Mutating a minibinder against a bacterial bis(5'-nucleosyl)-tetraphosphatase

The target was a bacterial bis(5'-nucleosyl)-tetraphosphatase (asymmetrical).

Target sequence: MALREHSAGFIVFRRRDGLLEVLLIRSSEYSYWGFPKGLVDEGESDEEAARRELAEETGLTDIEVVDGFKTTDKYFYQREGKRIFKTVTFFAAFARSGEVRLSYEHSDYMWVEAHKALSLIKYKSLKEVLRQALQFLGYEEGEEQQDECGGGAAED

Starting binder sequence: QIEILNLDVSEYADNLEELAEAIEEAIKEMVENGEDYILNLNAADAIPEDILIEVYDEVYDKLKAALQ

This is the structural model for those sequences.
């Protein structure tokens, strides 16, 4: 029987040079791009957990939460012989300041233009989470703006 | 490295037998090989969570039993 887990996290945006960028992080263990999140502790609200996990995983604390936006991601996974049904509540925020400093649980991060981030996320439910945030912000997909060459991760 | 699988649940909201078949097709190789995976559920709000879990568990147990 699958165990239940509930996490909360943030889709974190910033504006840089006229672009809307989103923060992607990658787990050291699973090597896929996603958003900062973690388990909601007993007695925490989802937003309290999302703020705590953002600070713990990335060092970011100076954020402006997007009022009225919330969505949920759901998936099954198997790890170490345990079946898990996972739910994640995502809020959205803009980073005002601060440098990303990853915890040891994550191997990489990048700031990436939001539409390019959609192509980097491997699973549809998380793409839809980002798409819903972009729609909420009124950010429309540009068809030709993604042709820039460049190998490096976006960093401050 | 973990395998990432995707399933659009809304296609099966009215037919749990088809949902079970879709889940089985999605996870069968990983379960048979004993590999870790993530099964992402797009549009999962179309089906109550308890039903999703029950169907998933039945499929998983069926696949595991077939290996013995």
């Amino acid at each position: 029987m699958a165990l239940r887990e509930h996490s909360a996290g943030f889709i974190v945006f910033r504006r840089r040079d006229g672009l809307l960028e989103v923060l992607l992080i990658r787990s050291s263990e699973y090597s896929y791009w996603g958003f900062p999140k973690g388990l909601v502790d007993e007695g925490e609200s989802d937003e309290e957990a999302a703020r705590r996990e953002l600070a713990e995983e990335t060092g970011l604390t100076d954020i402006e939460v997007v009022d009225g936006f919330k969505t949920t991601d759901k998936y099954f996974y198997q790890r170490e012989g345990k079946r898990i049904f996972k739910t994640v509540t995502f809020f959205a925020a803009f980073a005002r300041s601060g440098e990303v400093r990853l915890s040891y649980e994550h191997s990489d991060y990048m700031w990436v233009e939001a539409h390019k981030a959609l192509s980097l996320i491997k699973y549809k439910s998380l793409k839809e989470v980002l798409r819903q945030a972009l729609q909420f912000l009124g950010y429309e997909e540009g068809e030709e703006q993604q042709d820039e060459c460049g190998g490096g991760a976006a960093e401050d | 490295q973990i395998e990432i699988l995707n399933l659009d649940v809304s296609e099966y909201a009215d037919n749990l037998e088809e949902l079970a078949e879709a889940i089985e097709e999605a996870i069968k190789e990983m379960v048979e090989n004993g590999e870790d995976y993530i099964l992402n559920l797009n549009a999962a709000d179309a089906i109550p969570e308890d039903i999703l879990i029950e169907v998933y568990d039945e499929v998983y147990d069926k696949l595991k039993a077939a290996l013995q």

All structures and changes in binding described here were predicted computationally, not measured in the laboratory.

The first mutant, D57E in the binder's second helix, was predicted to be neutral. Asp57 had formed a salt bridge with target Arg83, packed against target Met1 and hydrogen-bonded to the backbone of target Ala2. Glutamate kept these interactions and made further contact with Met1 and Ala2. Either acid apparently suited the site, and the starting sequence was retained.

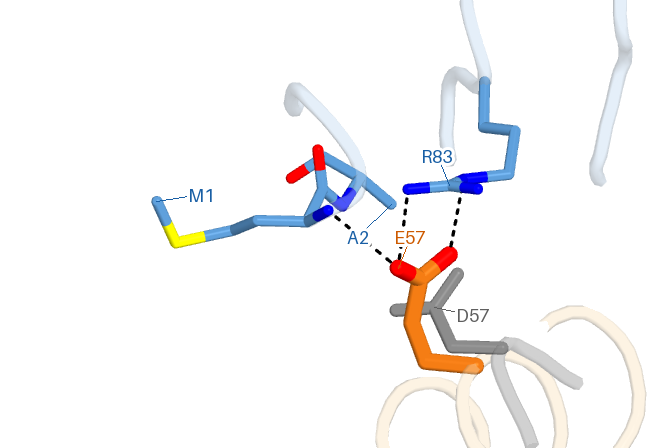
D57E is shown with target Met1, Ala2 and Arg83, with the old side chain in gray, the new one in orange and target residues in blue. Only one of the repeated predictions is pictured each time, with dashes for its possible hydrogen bonds; the discussion ignores those that don't recur across predictions.

Y37D, in the binder's second strand, decreased predicted affinity. Tyr37 had lain against target Gln78 and paired with it backbone to backbone, whereas aspartate only grazed this region. Binder Ile38 and Asn40 also lost contact with target Tyr77 and Tyr123, respectively. A short, charged side chain with little preference for strands may have loosened this part of the interface.

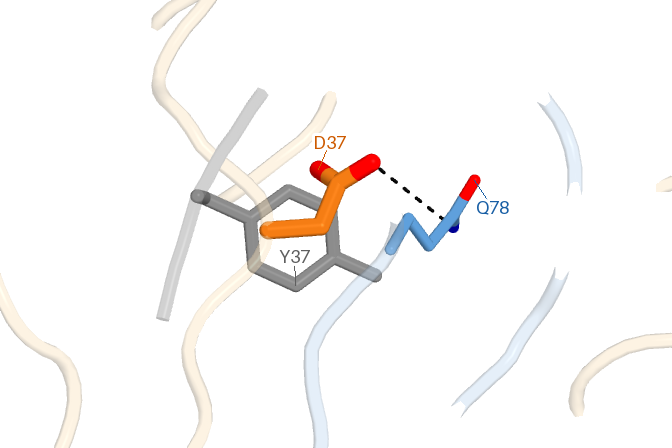
Y37D is shown with target Gln78.

The double mutant E35K/I53A ranked worse than the starting design. Binder position 35, in a loop, hardly reached target Gln78 with either charge. In the second helix, Ile53 had packed against target Arg4, Phe76 and Phe85, and alanine reached only Phe85. Lost hydrophobic packing was a plausible cause, although the two mutations were not tested separately.

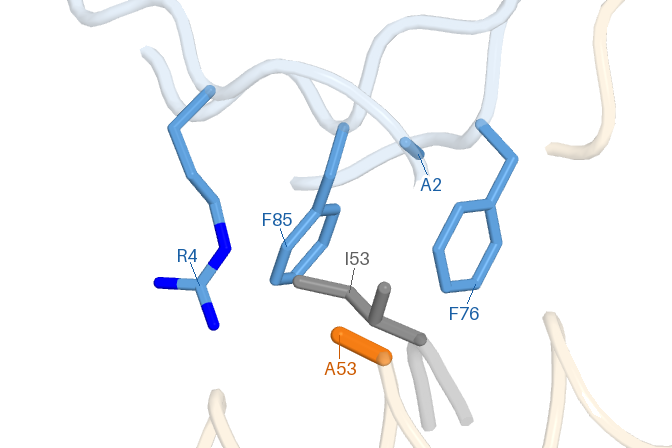
I53A is shown with target Ala2, Arg4, Phe76 and Phe85.

With I53V at the same helical position, predicted affinity was essentially unchanged. Valine still reached target Arg4, Phe76 and Phe85, although binder Glu49 lost its salt bridge to Arg4. A branched hydrophobic side chain one carbon smaller seemed sufficient to cover this aromatic patch. The mutation was not carried forward.

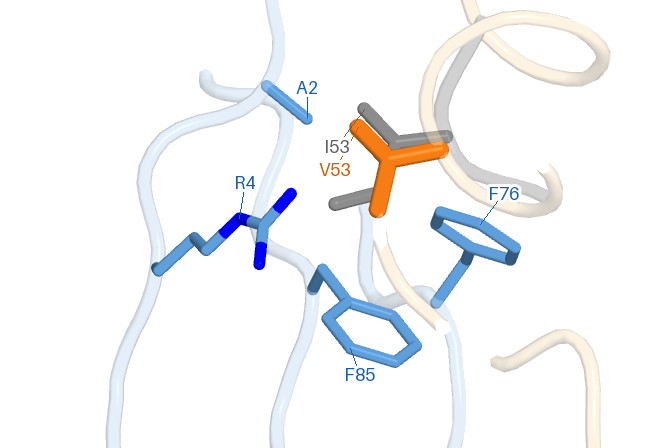
I53V is shown with target Ala2, Arg4, Phe76 and Phe85.

D61N, farther along the second helix, ranked about the same as the starting design. Asp61 had formed a salt bridge with target Arg83, and the uncharged asparagine made little contact. That bridge appeared dispensable, perhaps because binder Asp57 still paired with the same arginine. Asp61 stayed in place.

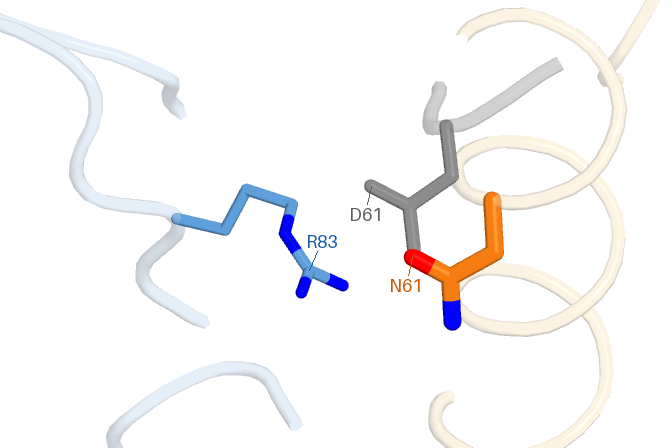
D61N is shown with target Arg83.

The second-strand mutation L41M was predicted to be neutral and was not adopted. Leu41 had contacted target Lys74, Tyr75 and Phe76, with a backbone hydrogen bond to Lys74. Methionine lost the Lys74 interactions but kept both aromatic neighbors and reached target Phe85. Its flexible, nonpolar side chain may have traded one set of contacts for another of similar value.

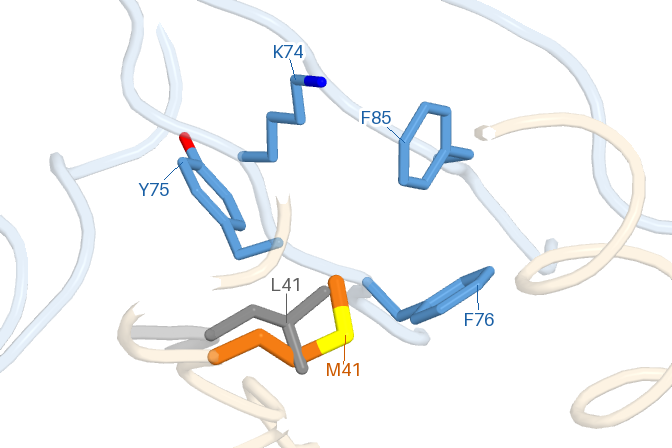
L41M is shown with target Lys74, Tyr75, Phe76 and Phe85.

Combining L41F with Y56F, in the second helix, caused a large decrease in predicted affinity. Binder Phe41 kept the backbone bond to target Lys74 and contacts with Tyr75 and Phe76, but no longer packed on Lys74. Binder Phe56 lay against target Phe76 and Arg83, as tyrosine had, while binder Asp61 lost its salt bridge. Similar losses had been tolerated in L41M and D61N, so the contacts did not explain the drop. A rigid ring at 41 or the missing hydroxyl at 56 could have been responsible.

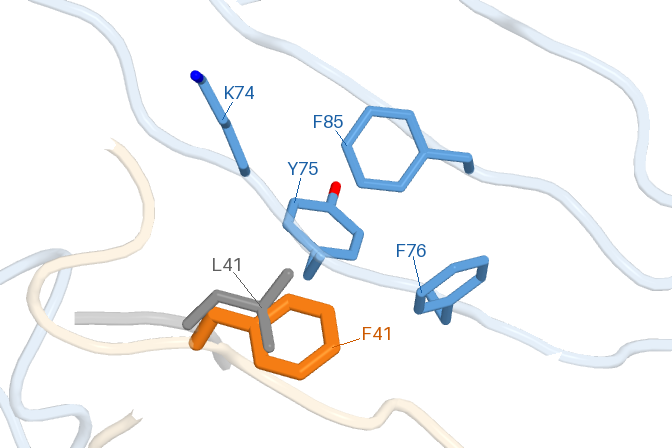
L41F is shown with target Lys74, Tyr75, Phe76 and Phe85.

The mutant D45M/D57A ranked far worse than the starting design. Asp45, in the loop after the binder's second strand, had formed a salt bridge with target Lys74, which methionine scarcely touched. Alanine at 57 gave up the salt bridge to target Arg83 and the contacts with target Met1 and Ala2. Removing acids from two basic sites probably weakened the charge complementarity, but the share of each mutation was unknown.

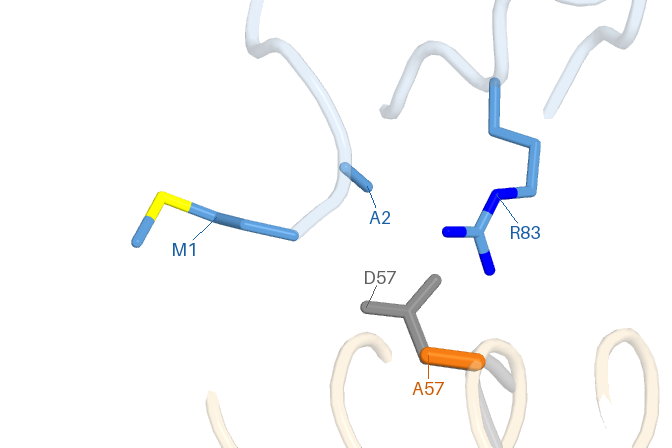
D57A is shown with target Met1, Ala2 and Arg83.

Two tryptophans in the second strand, Y37W and I38W, were predicted to be deleterious. Binder Trp37 preserved the backbone pairing and packing with target Gln78. Binder Trp38 contacted target Tyr75 and Tyr77, as isoleucine had, and also reached Tyr123. The contacts offered no clear reason for the decline, though the bulky rings may have fitted awkwardly.

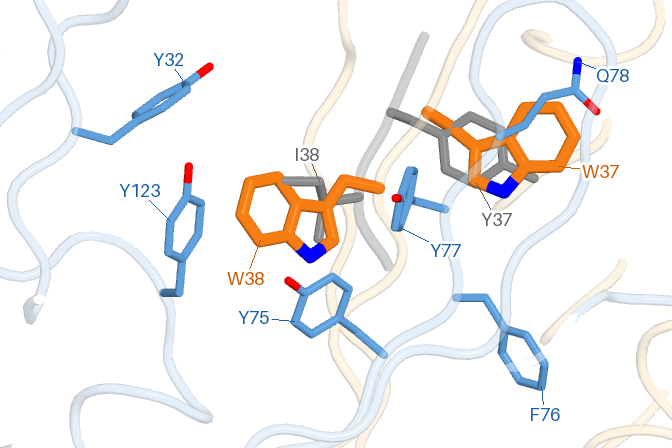
Y37W and I38W are shown with target Tyr32, Tyr75, Phe76, Tyr77, Gln78 and Tyr123.

I4V and L39I together left predicted affinity about where it had been. In the binder's first strand, Ile4 had touched target Tyr32 and Tyr123, and the shorter valine kept only Tyr123. In the second strand, Ile39 reproduced the packing and backbone bond of Leu39 with target Phe76. These conservative aliphatic exchanges seemed tolerable as a pair, but the starting sequence remained the best design so far.

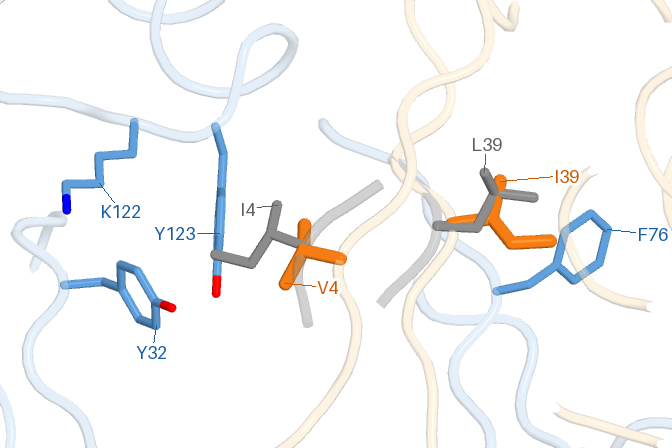
I4V and L39I are shown with target Tyr32, Phe76, Lys122 and Tyr123.

N42T, toward the end of the second strand, increased predicted affinity. Asn42 had packed against target Lys124, and threonine touched both Lys124 and Ser125 in that target helix. Threonine also favors strand conformations more than asparagine does, so it may have steadied the binder while extending the contact. This mutant became the best design so far and the parent of the next mutant.

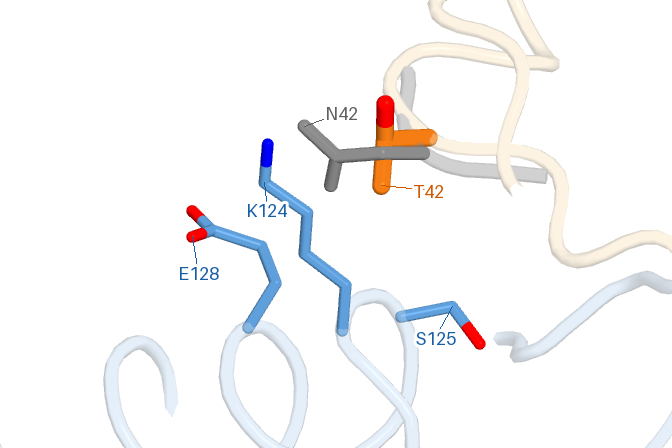
N42T is shown with target Lys124, Ser125 and Glu128.

Adding the loop mutations E35Y and D45S gave a mutant that ranked worse than N42T alone. Binder Tyr35, like glutamate, stayed at the margin of target Gln78, while Ser45 lost the salt bridge to target Lys74. Binder Asp36 also lost contacts with target Arg79 and Glu80, and Tyr37 its backbone pairing with Gln78. Both mutants lacking Asp45 had now fared poorly, suggesting that its charge mattered, although each carried another mutation.

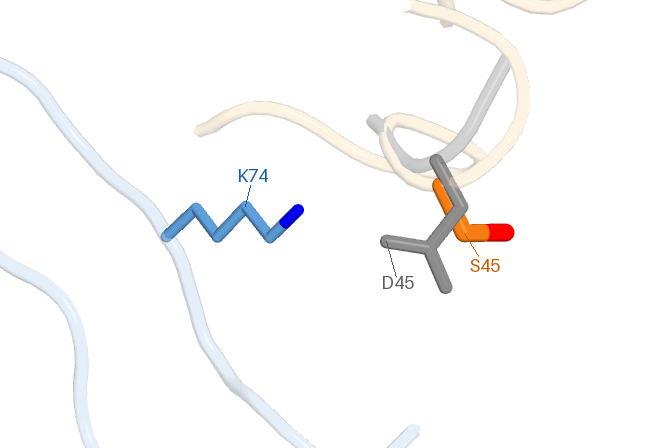
D45S is shown with target Lys74.

Predicted affinity decreased when I53F was introduced into the second helix. Phenylalanine kept contact with target Arg4 and Phe85 and reached Ala2, but lost Phe76, while binder Leu41 lost target Tyr75. Alanine at 53 had also missed Phe76, whereas valine had retained it. The site therefore seemed to favor a medium-sized branched side chain that could rest against both target phenylalanines.

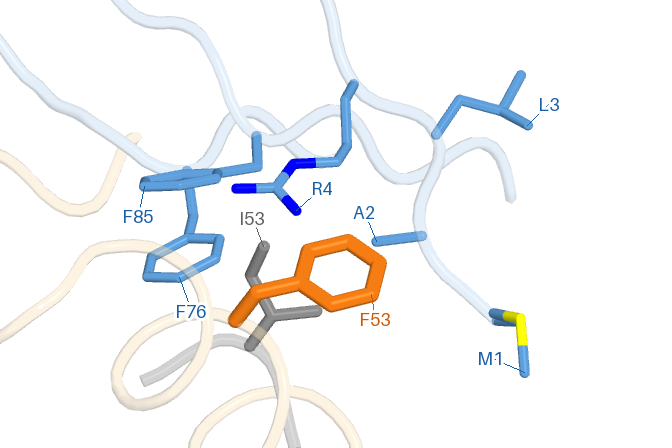
I53F is shown with target Met1, Ala2, Leu3, Arg4, Phe76 and Phe85.

The charge reversal E49K, early in the second helix, was predicted to be strongly deleterious. Glu49 had formed salt bridges with target Arg4 and Lys74 and packed against Lys74 and Phe85. Lysine retained only the Phe85 contact. It probably both removed an attraction and introduced repulsion between like charges, and this single mutation gave the clearest evidence that charge mattered at this patch.

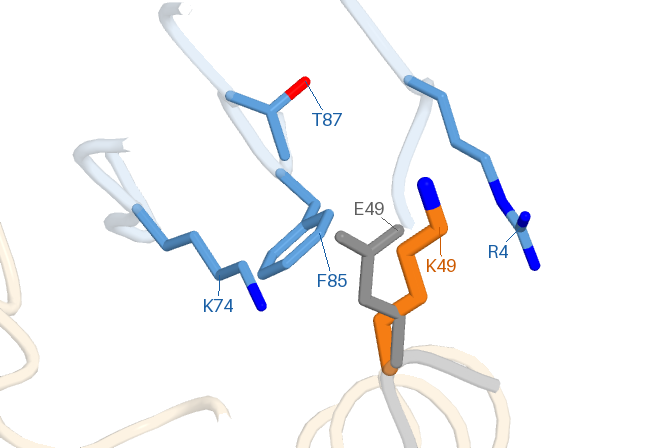
E49K is shown with target Arg4, Lys74, Phe85 and Thr87.

The pair D36P/I38V ranked better than the best design so far. In the loop before the binder's second strand, Asp36 had contacted target Gln78 and Arg79 and hydrogen-bonded to the backbone of Glu80, whereas proline only brushed Gln78. In the strand, Val38 kept target Tyr75 but lost Tyr77. Binder Tyr37 exchanged its backbone pairing with Gln78 for a different hydrogen bond to that residue, and binder Asn40 and Tyr56 gained packing on target Ser125 and Arg83, respectively. Since the mutated residues themselves lost contacts, the benefit may have come from a stiffer loop or a better-seated strand. Neither mutation could be credited alone, and both were carried forward with N42T.

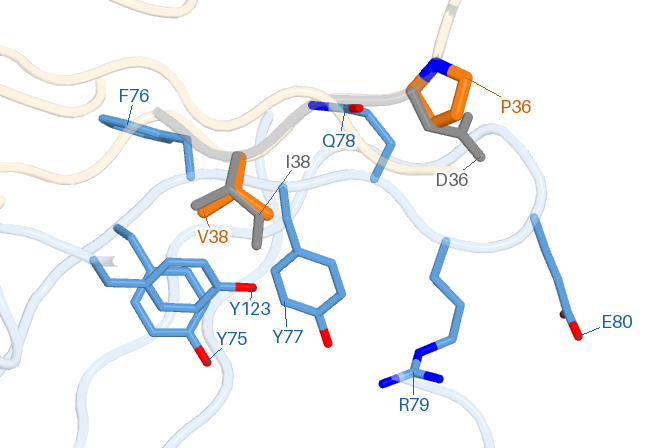
D36P and I38V are shown with target Tyr75, Phe76, Tyr77, Gln78, Arg79, Glu80 and Tyr123.

On this background, N40P in the second strand lowered predicted affinity. Asn40 had packed against target Tyr123 and Ser125 and hydrogen-bonded to Ser125. Proline kept only Tyr123, and binder Tyr37 and Ile2 lost their hydrogen bond to target Gln78 and contact with target Tyr30, respectively. New contacts elsewhere evidently did not compensate. Proline lacks both a polar side chain and a backbone NH, so it probably removed a useful bond and distorted the strand.

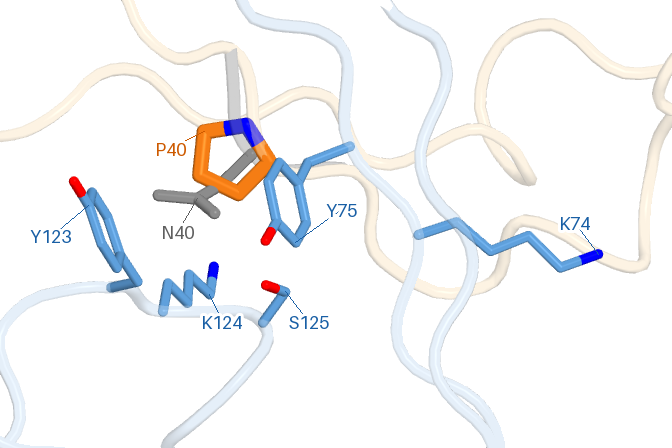
N40P is shown with target Lys74, Tyr75, Tyr123, Lys124 and Ser125.

The best design overall carried D36P, I38V and N42T. It ranked far better than the starting design, and its interface was predicted with confidence.

Final binder sequence: QIEILNLDVSEYADNLEELAEAIEEAIKEMVENGEPYVLNLTAADAIPEDILIEVYDEVYDKLKAALQ

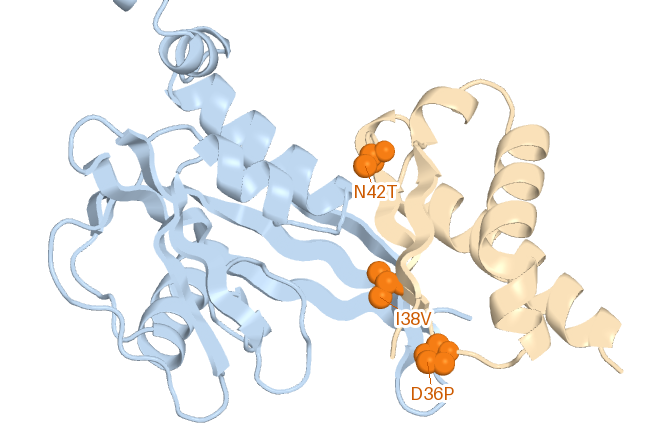
The whole final complex is shown with the target in pale blue, the binder in pale orange and the side chains that differ from the start as orange spheres.

Taken together, the predictions favored a binder that laid a strand alongside target Lys74 to Gln78, with binder Leu39 and Leu41 supplying backbone hydrogen bonds and aliphatic packing on target Phe76. Along this strand they favored tyrosine at 37, a hydrogen-bonding asparagine at 40 and threonine at 42, the last two facing target Ser125. Valine at 38 was favored in combination with proline in the preceding loop. Binder Ile2 and Ile4 added hydrophobic contact with target Tyr30, Tyr32 and Tyr123.

On the binder's second helix, the predictions favored isoleucine or valine at 53, against target Phe76 and Phe85, with Tyr56 nearby and acidic residues facing the surrounding positive charges. The evidence was strongest for Glu49, opposite target Arg4 and Lys74. It was less direct for Asp45 in the adjoining loop, opposite Lys74, and for an acid at 57, opposite Arg83, while the charge at 61 appeared optional. The predictions disfavored lysine at 49, aspartate at 37, proline at 40 and phenylalanine at 53. Alanine at 53, tryptophans at 37 and 38, and phenylalanines at 41 and 56 were also suspect, though they were seen only in double mutants.